Researcher: The target is a DUF4476 domain-containing protein: MNRSLIVFLLCLMPVCVYAQEQRPRKSDQERRAEREAVQAQKVAFITQKVGFTAEEAEKFWPLYNEMEGKIRVVVHKRGRAKAEMYRLLEPSDEGRQRKGATPPGSSQGRTAAGDHRDLALPEKVATSPKGPATAVEDVLETFIMTFEEENQVRMEYHRKFLNVLSAEQVARFYLAEEHFSNKLFREYINRKINEKSR

The starting minibinder is: MIEFGPKNGIKQVKFYTEQNDREYYVEEYYDFRNGYAYAEVYLVDDDGRTLIEEIELIFFYVDYVDDDFDLLDDLIDQVFDVANR

Predicted complex (target, then binder):
């Protein structure tokens, strides 16, 4: 590693400097390949648990992918609102040790993300003549409403799933999705802890 | 031994690890929907567990609804950085 790279990190992302431990960072290609592998595992696992016909799978998976895309938009909106709440409520710089826990290099480099990523930095709060209390009210409302928006998306696609699958199959799908999520989390955590524990 | 907690809401992980002849106990908490993670690191000795570090990560950007491996990597790396001081 050369000194020019270190200088760039210090100038562009001061929060990243405090975490200069030699952690390997995955390339964009590695992240894409990893997401694709996880998706293939998810599809196989859920297909076996639900018992899709070929015709059902052909109709179901595009709907699921549409729902996930819409949920991702809402989740990103929630994350931006949360970041702005933290910024507005932060005392001056004296309390900032953990506020930049999401270094720009981890996800805000955002050119690295998958194809449905909204990679914009959190929008800067306008320097309006409104005081911080009014700005907090607006951001808080946005934040809270994202939970309603997410629920609306999930209900919309629940209805669409029922147009393709029986209610029993939809129920099996939700349970299988949760099962897969927990299995993936446990397998990943076990692997990472064991790698680190020697 | 690694223990996993409730699968709804915030996911929990609790485990022991030994680094440099010192035993640690770790509790980790993950909220993937909100991009939040938290850990408590304890040094284990004959008197019990002594909290030595609290780690809080707040992510403004989450790529996936449930499984953000970058969040996992960042918290786990910081926990083991503490254990290897």

Modeller: All structures and binding effects here come from computation, not measurement.

Researcher: The first trial is Q19E+D81H. Binder strand residue Q19 hydrogen-bonds to the backbone of target K196, while helical D81 has no stable partner. How does predicted affinity change?

Modeller: It falls sharply, and no reliable binding arrangement emerges. Losing glutamine's hydrogen-bond donor may matter, but the substitutions aren't separated.

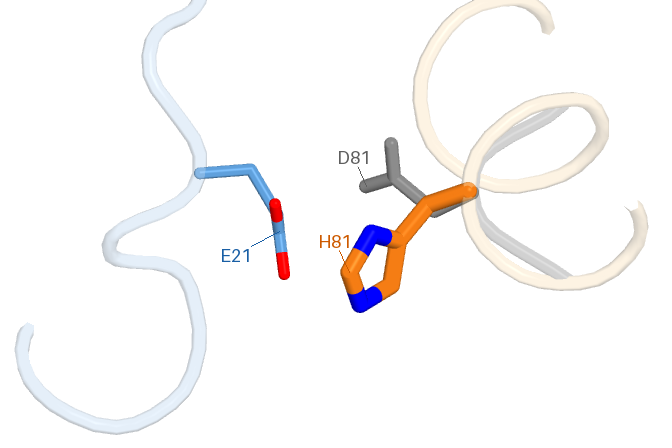
D81H overlaid on the parent's pose near target E21, with the old side chain gray, the new orange and target residues blue. Only one of the repeated predictions is pictured each time, with dashes for its possible hydrogen bonds; a bond that most other predictions lack is treated as absent in the text.

Researcher: In the binder, strand residue E28 grazes target I189, and loop residue N34 makes a backbone hydrogen bond with target K82. Is E28Q+N34S an upgrade or a downgrade?

Modeller: A large predicted downgrade. The binder cannot be placed with confidence, and the old contacts don't explain why such mild substitutions cost so much.

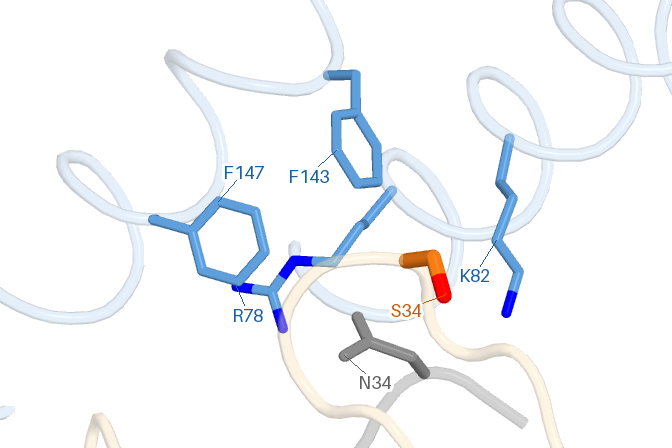
N34S overlaid on the parent's pose, with target R78, K82, F143 and F147.

Researcher: Binder loop residue F60 rests against target A83. Does F60W weaken or strengthen binding?

Modeller: Neither; predicted binding is steady, so the parent sequence stays. The binder moves, and tryptophan only brushes target G79. The larger ring seems tolerated without adding anything.

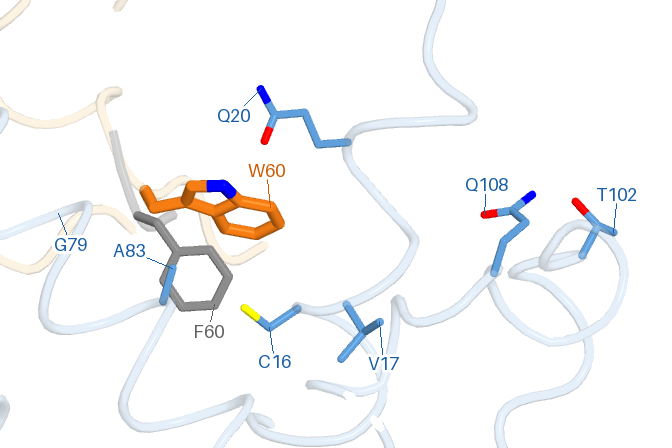
F60W, with target G79 and A83 among the surrounding residues.

Researcher: On the binder's helix, L72 nestles against target F185, Y188 and I189, and F80 against target K196. True or false: L72E+F80V and the parent sequence bind about equally?

Modeller: False; the variant is predicted to bind far worse, with no dependable placement. Burying a charge among hydrophobic residues is probably costly, though shrinking F80 may contribute.

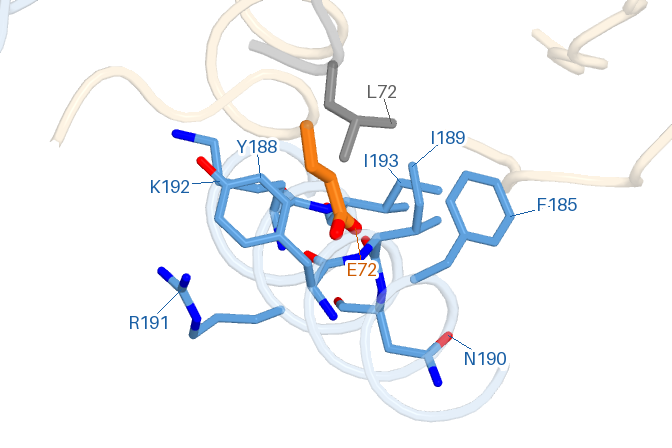
L72E overlaid on the parent's pose, with target F185, Y188 and I189.

Researcher: What does F60L do to affinity, replacing the binder ring beside target A83?

Modeller: Predicted affinity falls, and the docking becomes uncertain. Since tryptophan is tolerated, this site may need a broad aromatic face more than hydrophobicity alone.

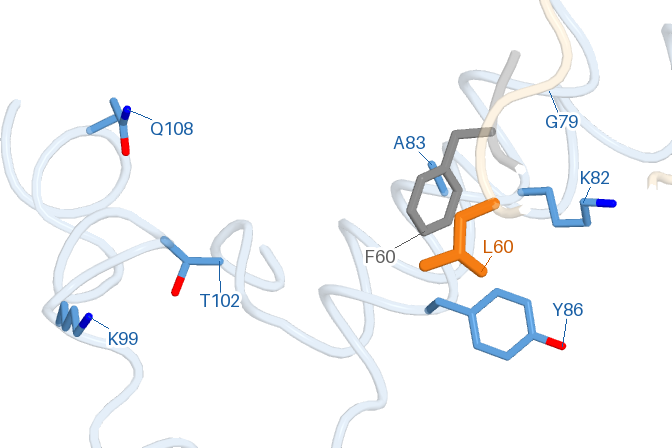
F60L, with target G79, K82, A83 and Y86.

Researcher: Binder helix residue D66 grazes target S181, and L72 meets target F185, Y188 and I189. Is D66S+L72I a step up or down?

Modeller: A large predicted step up, and it becomes the parent sequence. The binder resettles: I72 keeps the same partners, S66 meets target R31, and V65 gains target R35 and V38, while Q19 loses its hydrogen bond. Isoleucine's branching may fit the hydrophobic patch better, or small, neutral serine may let the helix sit closer. Neither can be credited alone.

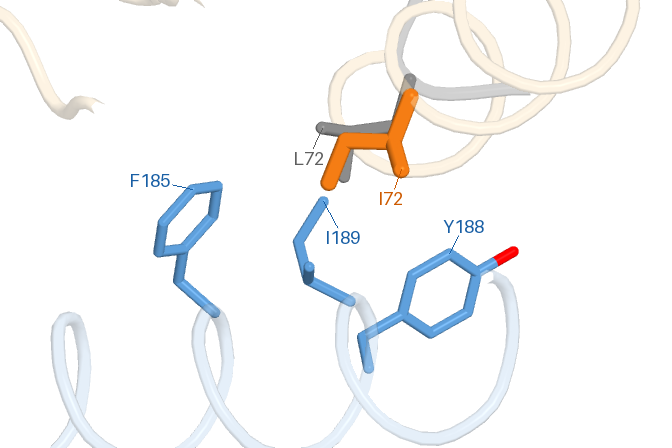
L72I, with target F185, Y188 and I189.

Researcher: Binder strand residues P6 and L57 have no lasting target contacts. Does P6E+L57V weaken or strengthen binding?

Modeller: It strengthens predicted binding, and both substitutions carry forward. E6 only skims target N182 and V57 has no partner, though the binder adjusts and its V62 reaches target R80. Replacing proline might regularize the strand, but the direct contacts explain little.

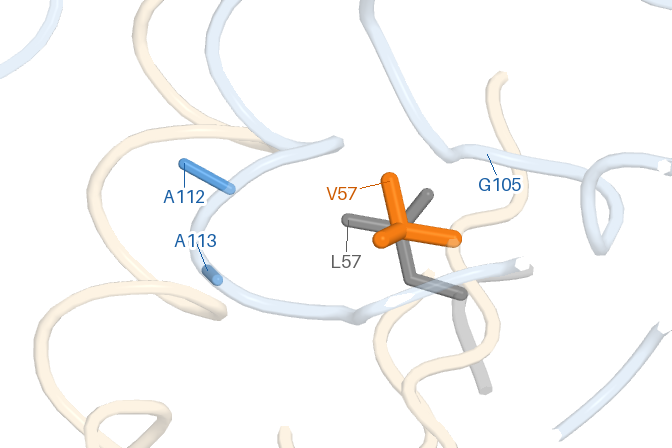
L57V, with target G105, A112 and A113.

Researcher: Binder strand residue F15 lies against target I193, and loop residue Y64 against target R72 and H76. Is it true that F15L+Y64T binds about as well as the parent sequence?

Modeller: No; modelled binding is far worse. The binder docks differently, and neither new residue holds a target contact. The smaller side chains probably cannot reach as the rings do, though which loss matters is unresolved.

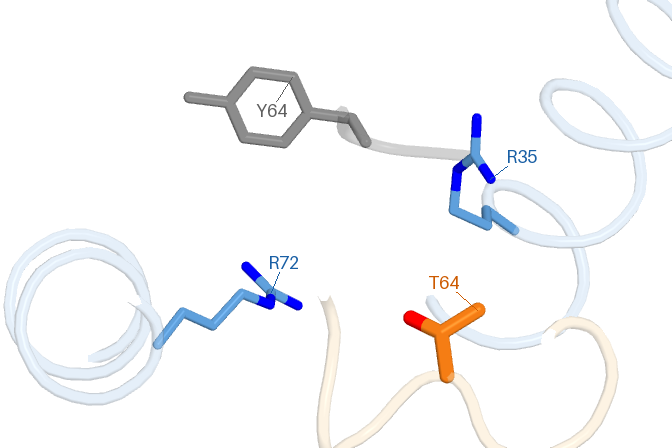
Y64T, with the parent overlaid on the new pose, near target R35 and R72.

Researcher: In the binder's loop, F60 now touches target G79, K82, A83 and Y86, and D63 makes a backbone hydrogen bond with target H76. How does affinity respond to F60D+D63A?

Modeller: Predicted affinity drops. Both positions disengage as the binder moves. That fits an aromatic preference at position 60, although D63A may share the cost.

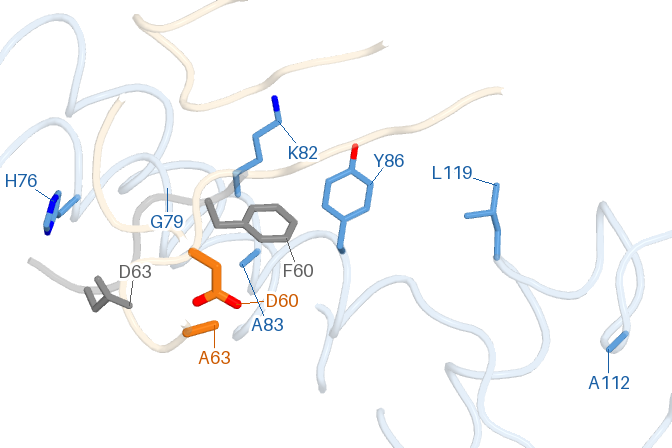
F60D+D63A, with target H76, G79, K82, A83 and Y86.

Researcher: Binder helix residue D68 has no regular target partner. Is D68K an upgrade or a downgrade?

Modeller: A predicted upgrade, giving a new parent sequence. Lysine has no regular partner either, but the binder repositions, bringing its Y61 against target H76 and G79, and its D63 against target R72. The benefit looks indirect, perhaps from easing repulsion within the binder's very acidic helix.

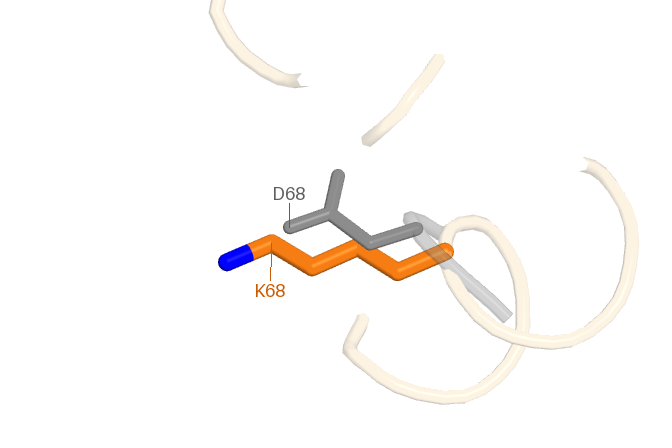
D68K, with no target residue near enough to draw.

Researcher: Binder F60 contacts target K82, A83 and Y86, while V65, at the helix's start, contacts target R35 and V38. Does F60R+V65M tighten or loosen binding?

Modeller: It loosens predicted binding. R60 lies against target G79 and L119 instead, and M65 against target V38 and L184. Binder S66 loses its hydrogen bond to target R35. Removing the ring again seems unfavorable, but the longer methionine could also displace the helix.

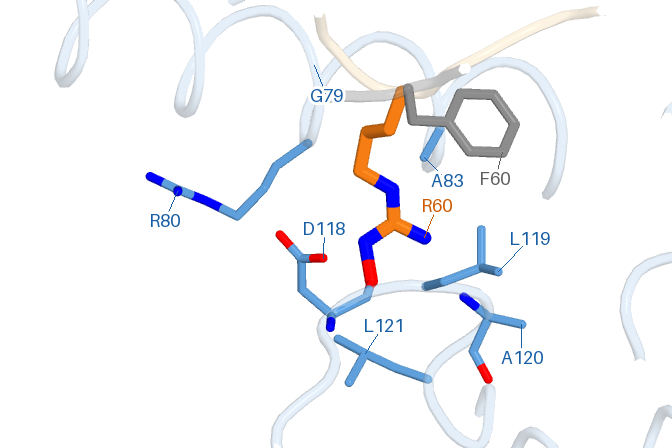
F60R, with target G79, R80, A83 and L119.

Researcher: Binder loop residue Y61 covers target H76, G79 and R80, and helical D70 forms a salt bridge with target R31. True or false: Y61H+D70P leaves binding about equal?

Modeller: False; it is expected to bind worse. H61 only brushes target H76 and G79, and P70 touches target R31 without pairing charges. New salt bridges elsewhere apparently don't compensate. Proline may also strain the helix, since it cannot donate a backbone hydrogen bond.

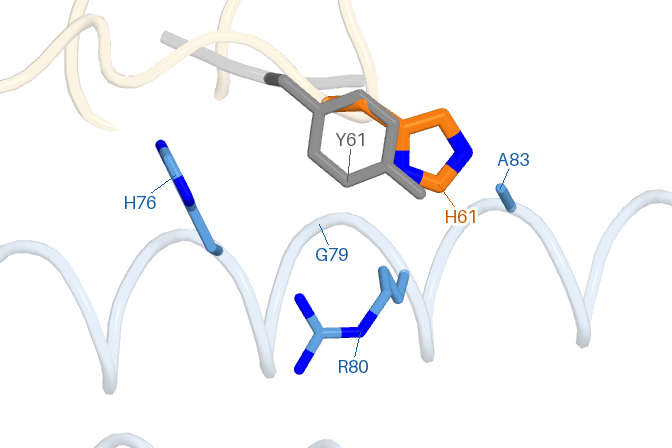
Y61H, with target H76, G79, R80 and A83.

Researcher: Binder Y64 now leans on target R35 and R72. What happens to affinity with Y64E?

Modeller: Predicted affinity holds steady, and the parent sequence keeps tyrosine. Glutamate forms a salt bridge with target R35, plausibly offsetting the lost packing. A ring thus seems optional here, which casts suspicion on F15L in the earlier pair, although threonine cannot make this bridge.

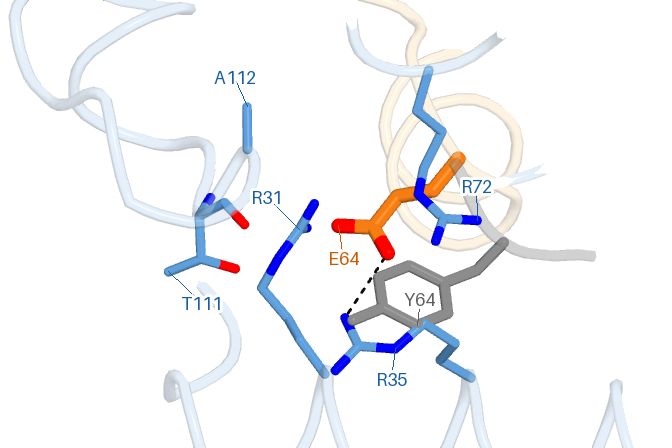
Y64E, with target R31, R35 and R72.

Researcher: On the binder's helix, D70 pairs with target R31, and Q78 lightly contacts target R23. Is D70I+Q78I a step up or down?

Modeller: A large predicted step down. I70 still touches target R31 but cannot balance its charge, and I78 merely skims target C16 and R23. Hydrophobic side chains probably suit these arginines poorly.

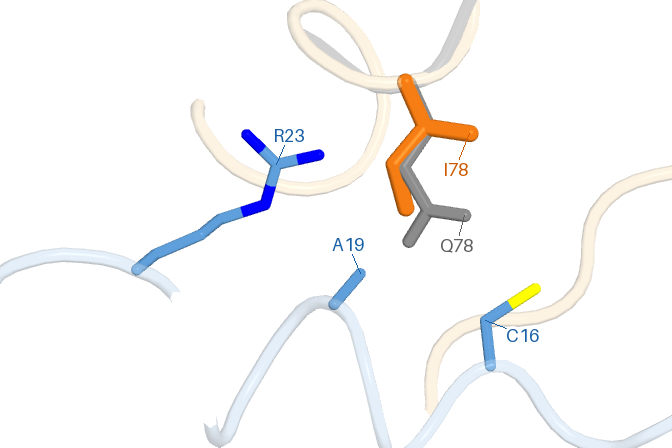
Q78I, with the parent overlaid on the new pose, near target C16, A19 and R23.

Researcher: Binder strand residue F4 spans target F185, R186, I189 and N190, and D70 pairs with target R31. Does F4R+D70H weaken or strengthen binding?

Modeller: It greatly weakens predicted binding. R4 hydrogen-bonds to target N190, but gives up target F185 and I189 and puts positive charge beside target R186. H70 touches target R31 without a salt bridge. Either substitution could account for the decline.

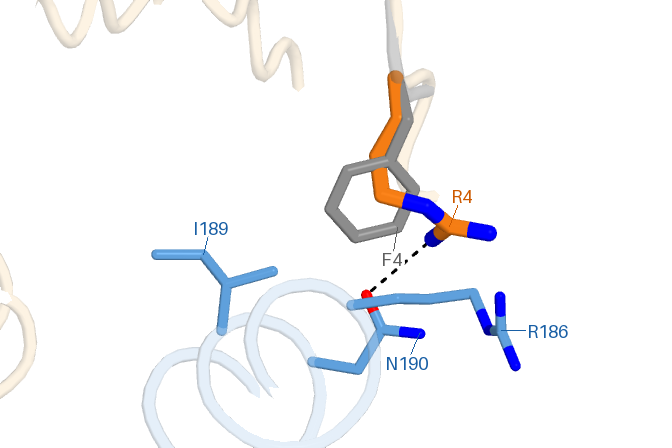
F4R, with the parent overlaid on the new pose, near target R186, I189 and N190.

Researcher: Which design is best overall?

Modeller: The one carrying P6E+L57V+D66S+D68K+L72I. It has a confidently modelled interface and is predicted to bind far better than the start: MIEFGEKNGIKQVKFYTEQNDREYYVEEYYDFRNGYAYAEVYLVDDDGRTLIEEIEVIFFYVDYVSDKFDLIDDLIDQVFDVANR

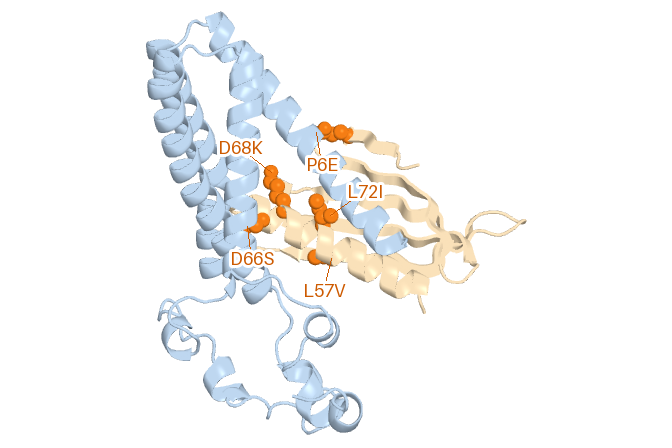
The final complex, with the target pale blue, the binder pale orange and substituted side chains as orange spheres.

Researcher: What does this target want from a binder?

Modeller: The predictions favor hydrophobic cover for the target helix bearing F185, Y188, I189 and I193. The binder supplies it through rings at 4, 15, 30, 32 and 69 and branched side chains at 2, 13 and 72. At a second patch, they favor an aromatic at binder position 60, near target A83, and the best design keeps Y61 against target H76.

Around these patches, the modelled interface pairs acids with the target's bases: binder D70 with target R31, and binder D73, D77 and D81 with the target's R23, K26, K192 and K196 group. Binder position 64 accepts tyrosine or glutamate. Acid isn't favored everywhere, since lysine does better at 68, as does serine at 66 together with I72.

The predictions argue against nonaromatic residues at 60. Less certainly, because those substitutions come in pairs, they also discourage charge at 4 or 72, smaller side chains at 15 or 61, and giving up the salt bridge at 70.